The starting design was a 63-residue minibinder with three helices, modelled against the flagellar assembly factor FliW from Verrucomicrobiota. Its binding effects, like the structures described here, come from computation rather than measurement.

Target: MNQEDDGVLSIPEGLLGLPELKHLQIVYAEDELPFLRLREISDGKECLEFLVIEPAGIIENYQIEINDEDQLFLGVQNPDDLLILNIVTFHPGKKTRVTVNLMGPILINRRTHRGKQVIVDNYVKYSAEYLLHEE

Starting design: RSRSRYSDEELAEARAEIAANNQEGAGLVGQPVIEDNRDYLDGLSPEERDEFLDEIRGLRRRR

The first helix ran past FliW's Tyr123, Ile119 and Leu16 toward Phe50. The second and third met a largely hydrophobic surface around the target's Phe35, Leu51 and Phe90. Each variant was made from the best design so far, called the parent.

The first variant had lysine in place of Ile34 and asparagine in place of Arg49, and was predicted to bind about as tightly as the parent. Position 34 made no lasting contact either way. Asn49 gave up salt bridges to the target's Asp31 and Glu32 and the pose shifted, suggesting that those bridges were dispensable.

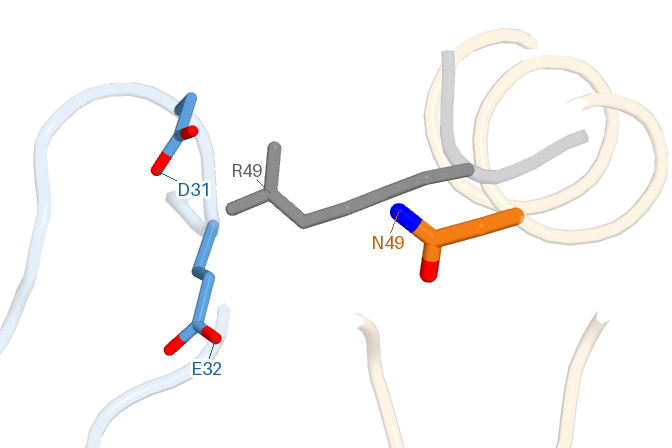
Asn49 replacing Arg49 near FliW's Asp31 and Glu32, with the old side chain gray, the new one orange and target residues blue. These views use one predicted model apiece and draw its polar contacts as dashes; the description keeps to bonds found in a majority of the models.

Asparagine in place of Gly25 made the binder less potent in the prediction. Glycine had only grazed FliW, whereas asparagine touched its Ile87 and hydrogen-bonded to its Thr89. However, the binder's Asn21 lost hydrogen bonds to the target's Asn101 and Ala128, which may have outweighed the gain in this parent.

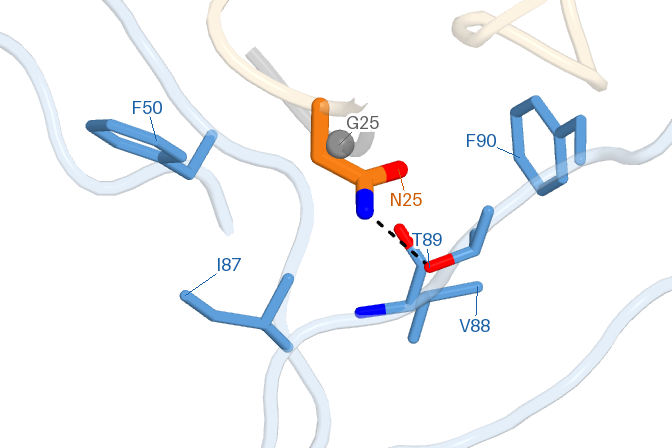
Asn25 replacing Gly25 near FliW's Phe50, Ile87 and Thr89.

Isoleucine in place of Leu53, with glutamine in place of Arg57, was predicted to preserve affinity. Isoleucine covered the same target residues, Glu32 and Phe35. Glutamine kept the hydrogen bond to FliW's Leu33 backbone and traded the one to Asp31 for contact with Pro34.

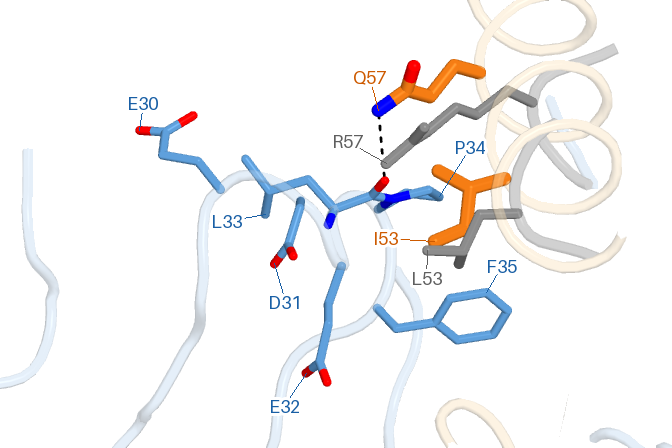
Ile53 and Gln57 replacing Leu53 and Arg57 beside FliW's Glu30 to Phe35.

With lysine in place of Arg15 and valine in place of Leu28, modelled binding stayed much like the parent's. Lysine lay against FliW's Ile119 as arginine had. Valine reached the target's Glu46, whereas leucine had only brushed Cys47 and Leu48.

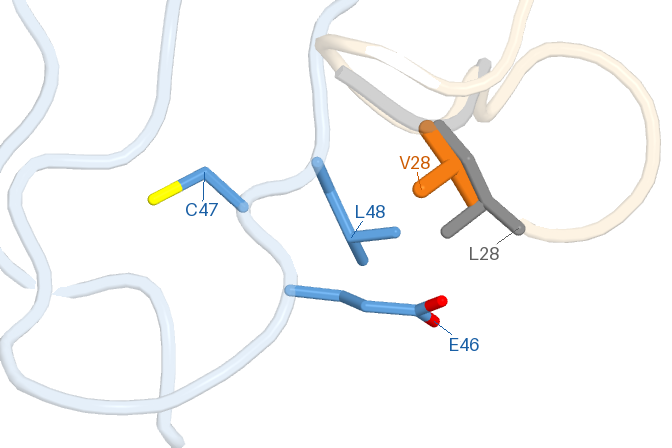
Val28 replacing Leu28 near FliW's Glu46, Cys47 and Leu48.

Leucine in place of Ala14 rendered the binder less potent by prediction. It added FliW's Met103 to alanine's partners, Ile119 and Tyr123, but the binder's Glu10 lost its backbone hydrogen bond to that tyrosine. The larger side chain probably crowded a close fit.

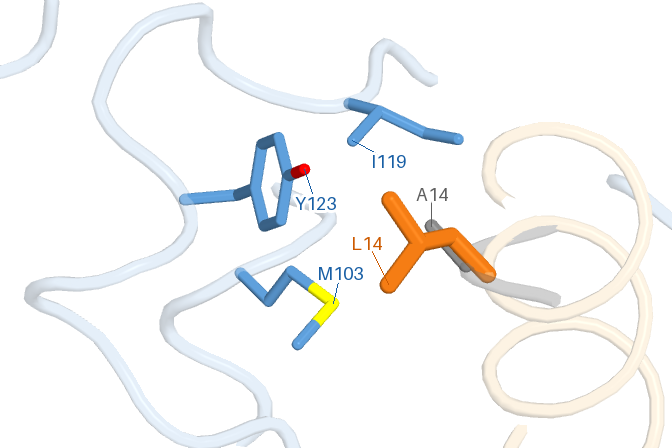
Leu14 replacing Ala14 among FliW's Met103, Ile119 and Tyr123.

Alanine in place of Ile34 was expected to leave affinity about the same. Neither side chain held a steady contact with FliW, consistent with the earlier tolerance of lysine.

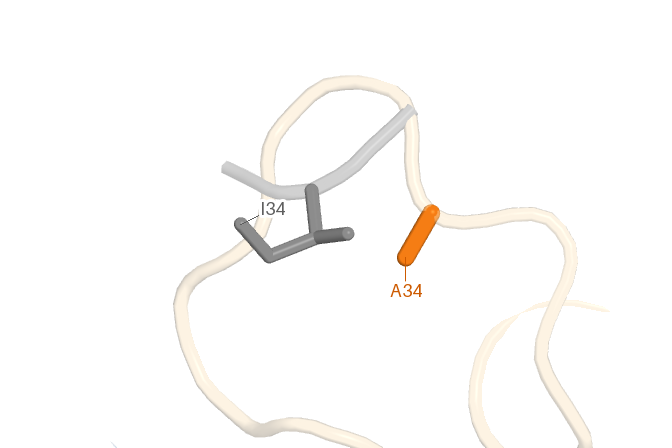
Ala34 replacing Ile34, with the old binder laid onto the new pose and no target residue close enough to draw.

A variant with methionine in place of Leu41 and leucine in place of Phe52 was predicted to bind much as the parent did. Methionine kept the target's Phe35 and Leu51 and added Phe90, while leucine exchanged Val98 for Phe90. Both sites stayed hydrophobic, which may have been enough.

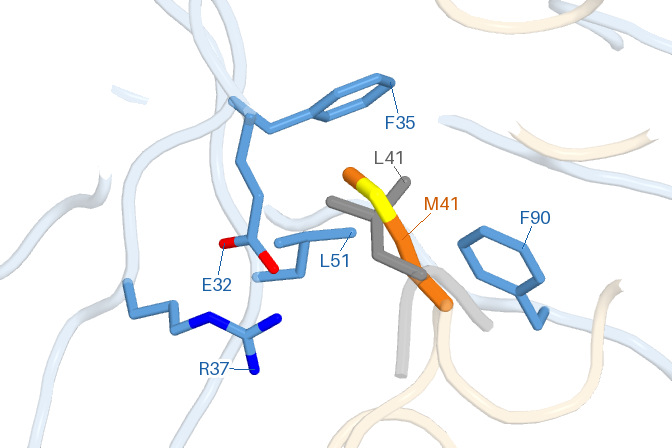
Met41 replacing Leu41 near FliW's Phe35, Leu51 and Phe90.

Tyrosine in place of Ala26, together with phenylalanine in place of Asn37, made the binder more potent in the model. Tyrosine extended alanine's contacts with FliW's Leu48 and Phe50 to Leu18. Asn37 had lacked a steady partner, but phenylalanine nestled among the target's Glu32, Phe35, Leu51 and Phe90. Both rings plausibly buried hydrophobic surface, though their shares could not be separated. This variant became the parent.

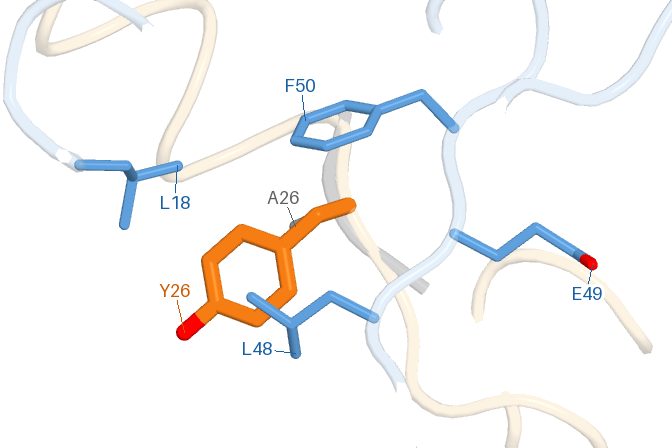
Tyr26 replacing Ala26 near FliW's Leu18, Leu48 and Phe50.

Asparagine in place of Gly25, tried on this new parent, was predicted to enhance affinity. It again hydrogen-bonded to FliW's Thr89, but now rested against Phe50. The binder's Asn21 also bonded to Thr89, and its Tyr26 reached the target's Leu21. The new aromatic residues may have seated the helix in a way that suited asparagine, showing why a mutation can merit retesting. It was carried forward.

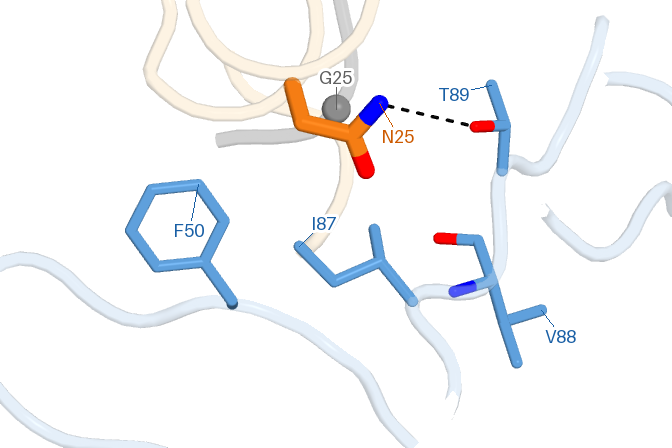
Asn25 replacing Gly25 beside FliW's Phe50, Ile87, Val88 and Thr89.

With tyrosine in place of Glu24 and arginine in place of Leu59, computed binding was tighter. Tyrosine lay against FliW's Thr89, where glutamate had made no stable contact, and the binder's Val33 gained the target's Phe90. Position 59 had no steady partner before or after. The contacts pointed to tyrosine, although the added positive charge might also have suited this acidic target. Both mutations joined the parent.

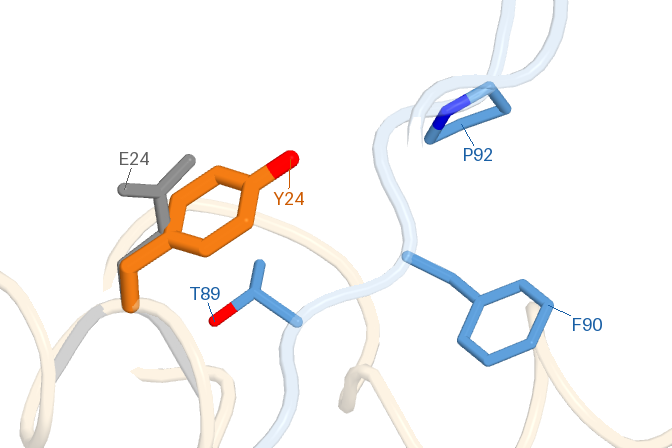
Tyr24 replacing Glu24 near FliW's Thr89, Phe90 and Pro92.

Alanine in place of both Val33 and Asp36 left the binder about equally potent in the prediction. Ala33 largely withdrew from FliW's Thr89 and Phe90, while Ala36 kept aspartate's contact with Pro92 and added Phe90, perhaps compensating.

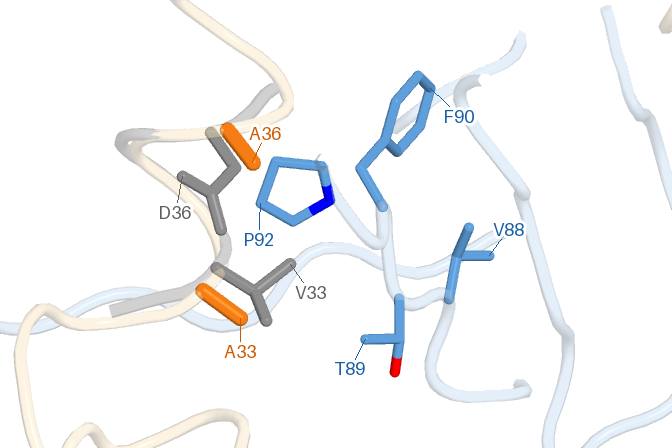
Alanines replacing Val33 and Asp36 near FliW's Thr89, Phe90 and Pro92.

Threonine in place of Ala19 was predicted to maintain affinity. Alanine had rested on FliW's Leu16 and threonine only skimmed it, so that contact seemed to matter little.

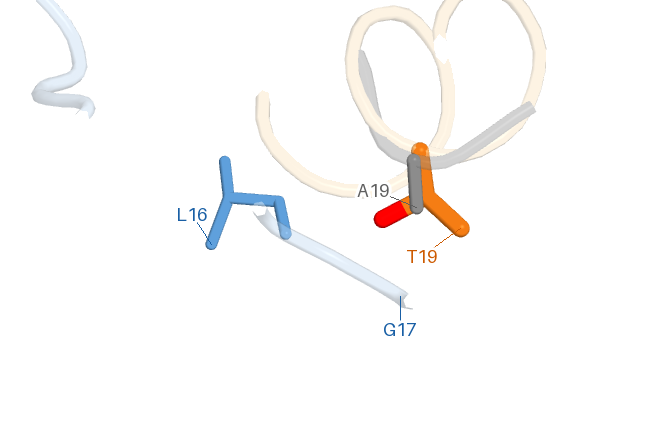
Thr19 replacing Ala19 beside FliW's Leu16 and Gly17.

A variant with glutamine in place of Asn25 and aspartate in place of Phe37 was predicted to bind far more loosely. Glutamine left FliW's Phe50 and Thr89 for a hydrogen bond to the Glu49 backbone. Aspartate lost all of phenylalanine's contacts, and a negative charge would be ill suited to a hydrophobic patch bordered by the target's Glu32. Either mutation could have contributed.

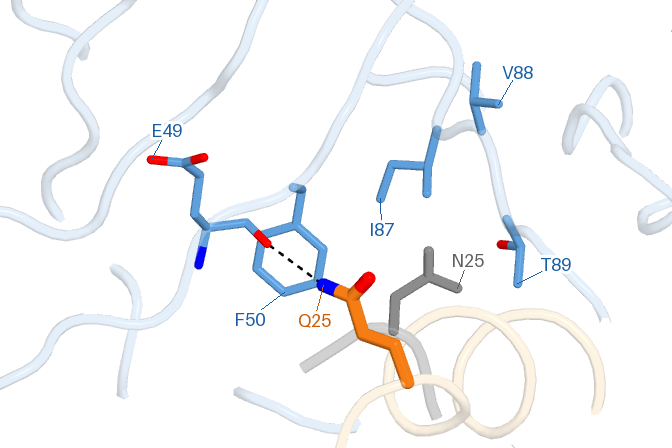
Gln25 replacing Asn25 near FliW's Glu49, Phe50 and Thr89.

Alanine in place of Tyr26 and asparagine in place of Phe37, both starting residues, rendered the binder far less potent in the model. Ala26 could not reach FliW's Leu18 or Leu21, nor hydrogen-bond to Glu40 as tyrosine had. Asn37 again found no steady partner. The aromatic pair thus appeared central even with the later mutations present.

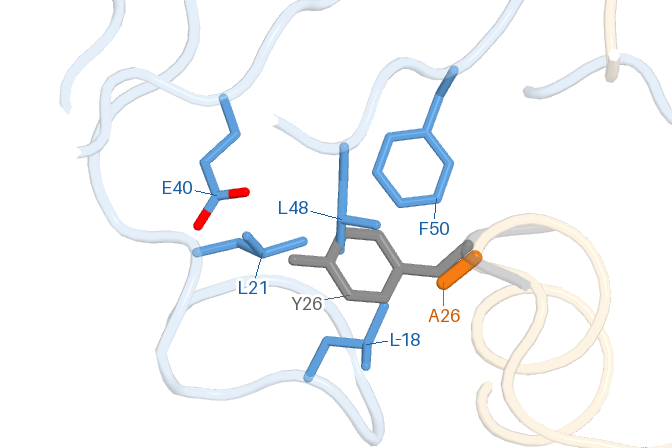
Ala26 replacing Tyr26 among FliW's Leu18, Leu21, Glu40, Leu48 and Phe50.

Phenylalanine in place of Tyr40, with serine in place of Glu55, was expected to preserve affinity. The ring still met FliW's Phe90, Thr96 and Glu135. Hydrogen bonds from Tyr40 to the target's Glu135 and from Glu55 to its His133 disappeared, apparently at little cost.

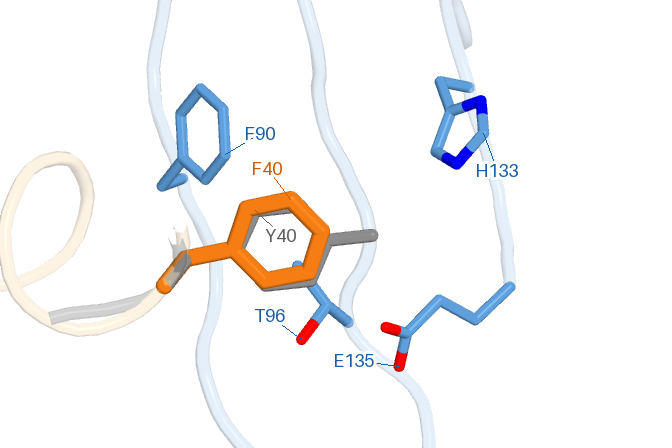
Phe40 replacing Tyr40 near FliW's Phe90, Thr96 and Glu135.

With glycine in place of Glu10 and lysine in place of Glu17, predicted binding again resembled the parent's. Lysine mostly lost glutamate's contact with FliW's Ala128. The backbone hydrogen bond to the target's Tyr123 passed from position 10 to the binder's Leu11, which may have offset the losses.

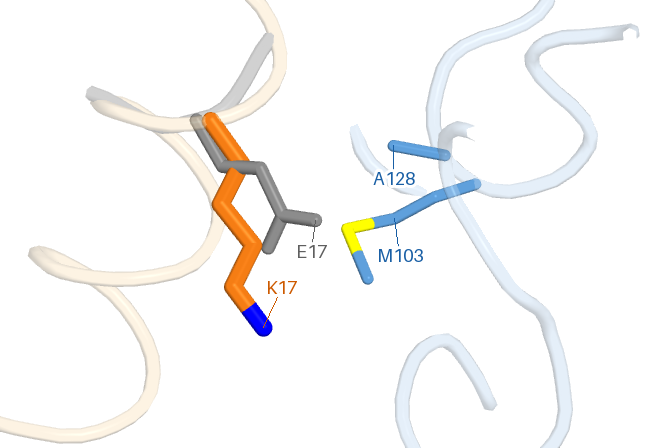
Lys17 replacing Glu17 near FliW's Met103 and Ala128.

Alanine in place of Tyr24, with phenylalanine in place of Tyr26, was predicted to reduce affinity. Ala24 lost contact with FliW's Thr89. Phe26 kept tyrosine's hydrophobic partners but lacked the hydroxyl that had bonded to the target's Glu40. Either loss, or both, could explain the decline.

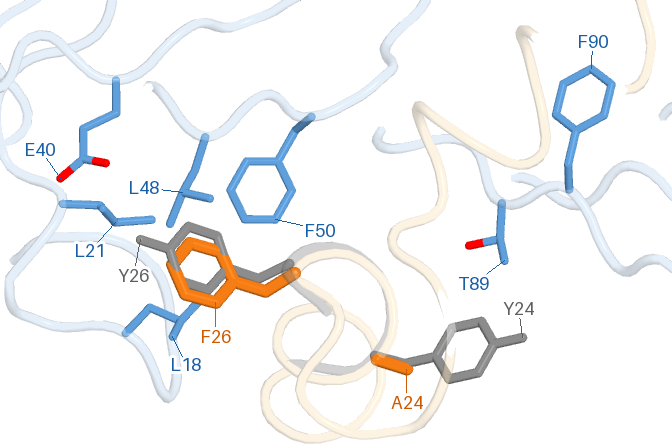
Ala24 and Phe26 replacing tyrosines near FliW's Leu18, Glu40, Phe50 and Thr89.

The best design overall therefore carried Tyr24, Asn25, Tyr26, Phe37 and Arg59. It was predicted to bind far better than the starting design, with a confidently modelled interface.

Final design: RSRSRYSDEELAEARAEIAANNQYNYGLVGQPVIEDFRDYLDGLSPEERDEFLDEIRGRRRRR

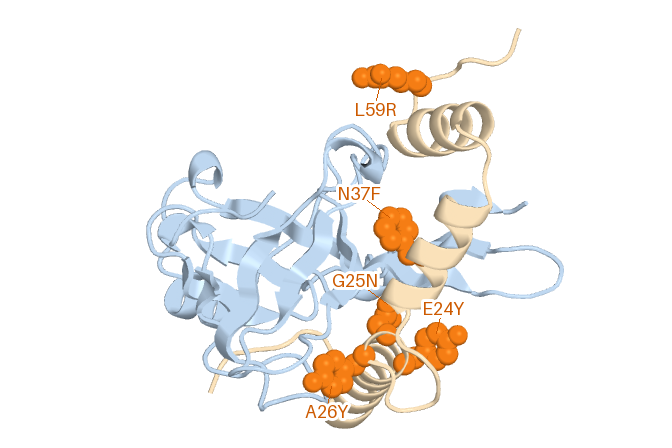
The whole final complex, with FliW pale blue, the binder pale orange and side chains that differ from the start as orange spheres.

Against FliW, the predictions favor a pair of aromatic anchors on the binder. Tyrosine at 26 covers the target's Leu18, Leu21, Leu48 and Phe50 while bonding to Glu40, and phenylalanine at 37 sits among its Phe35, Leu51 and Phe90. With these present, they favor asparagine at 25 and probably tyrosine at 24, both meeting the target's Thr89. Binder position 14 appears to need a small side chain, while 40, 41, 52 and 53 accept similar hydrophobic residues.

The predictions disfavor bulk at 14, asparagine at 25 without the anchors, and combinations that trade the rings at 24, 26 or 37 for small or polar side chains. Peripheral polar contacts, such as those from binder positions 49 and 55, appear to matter much less than keeping the central hydrophobic patches covered.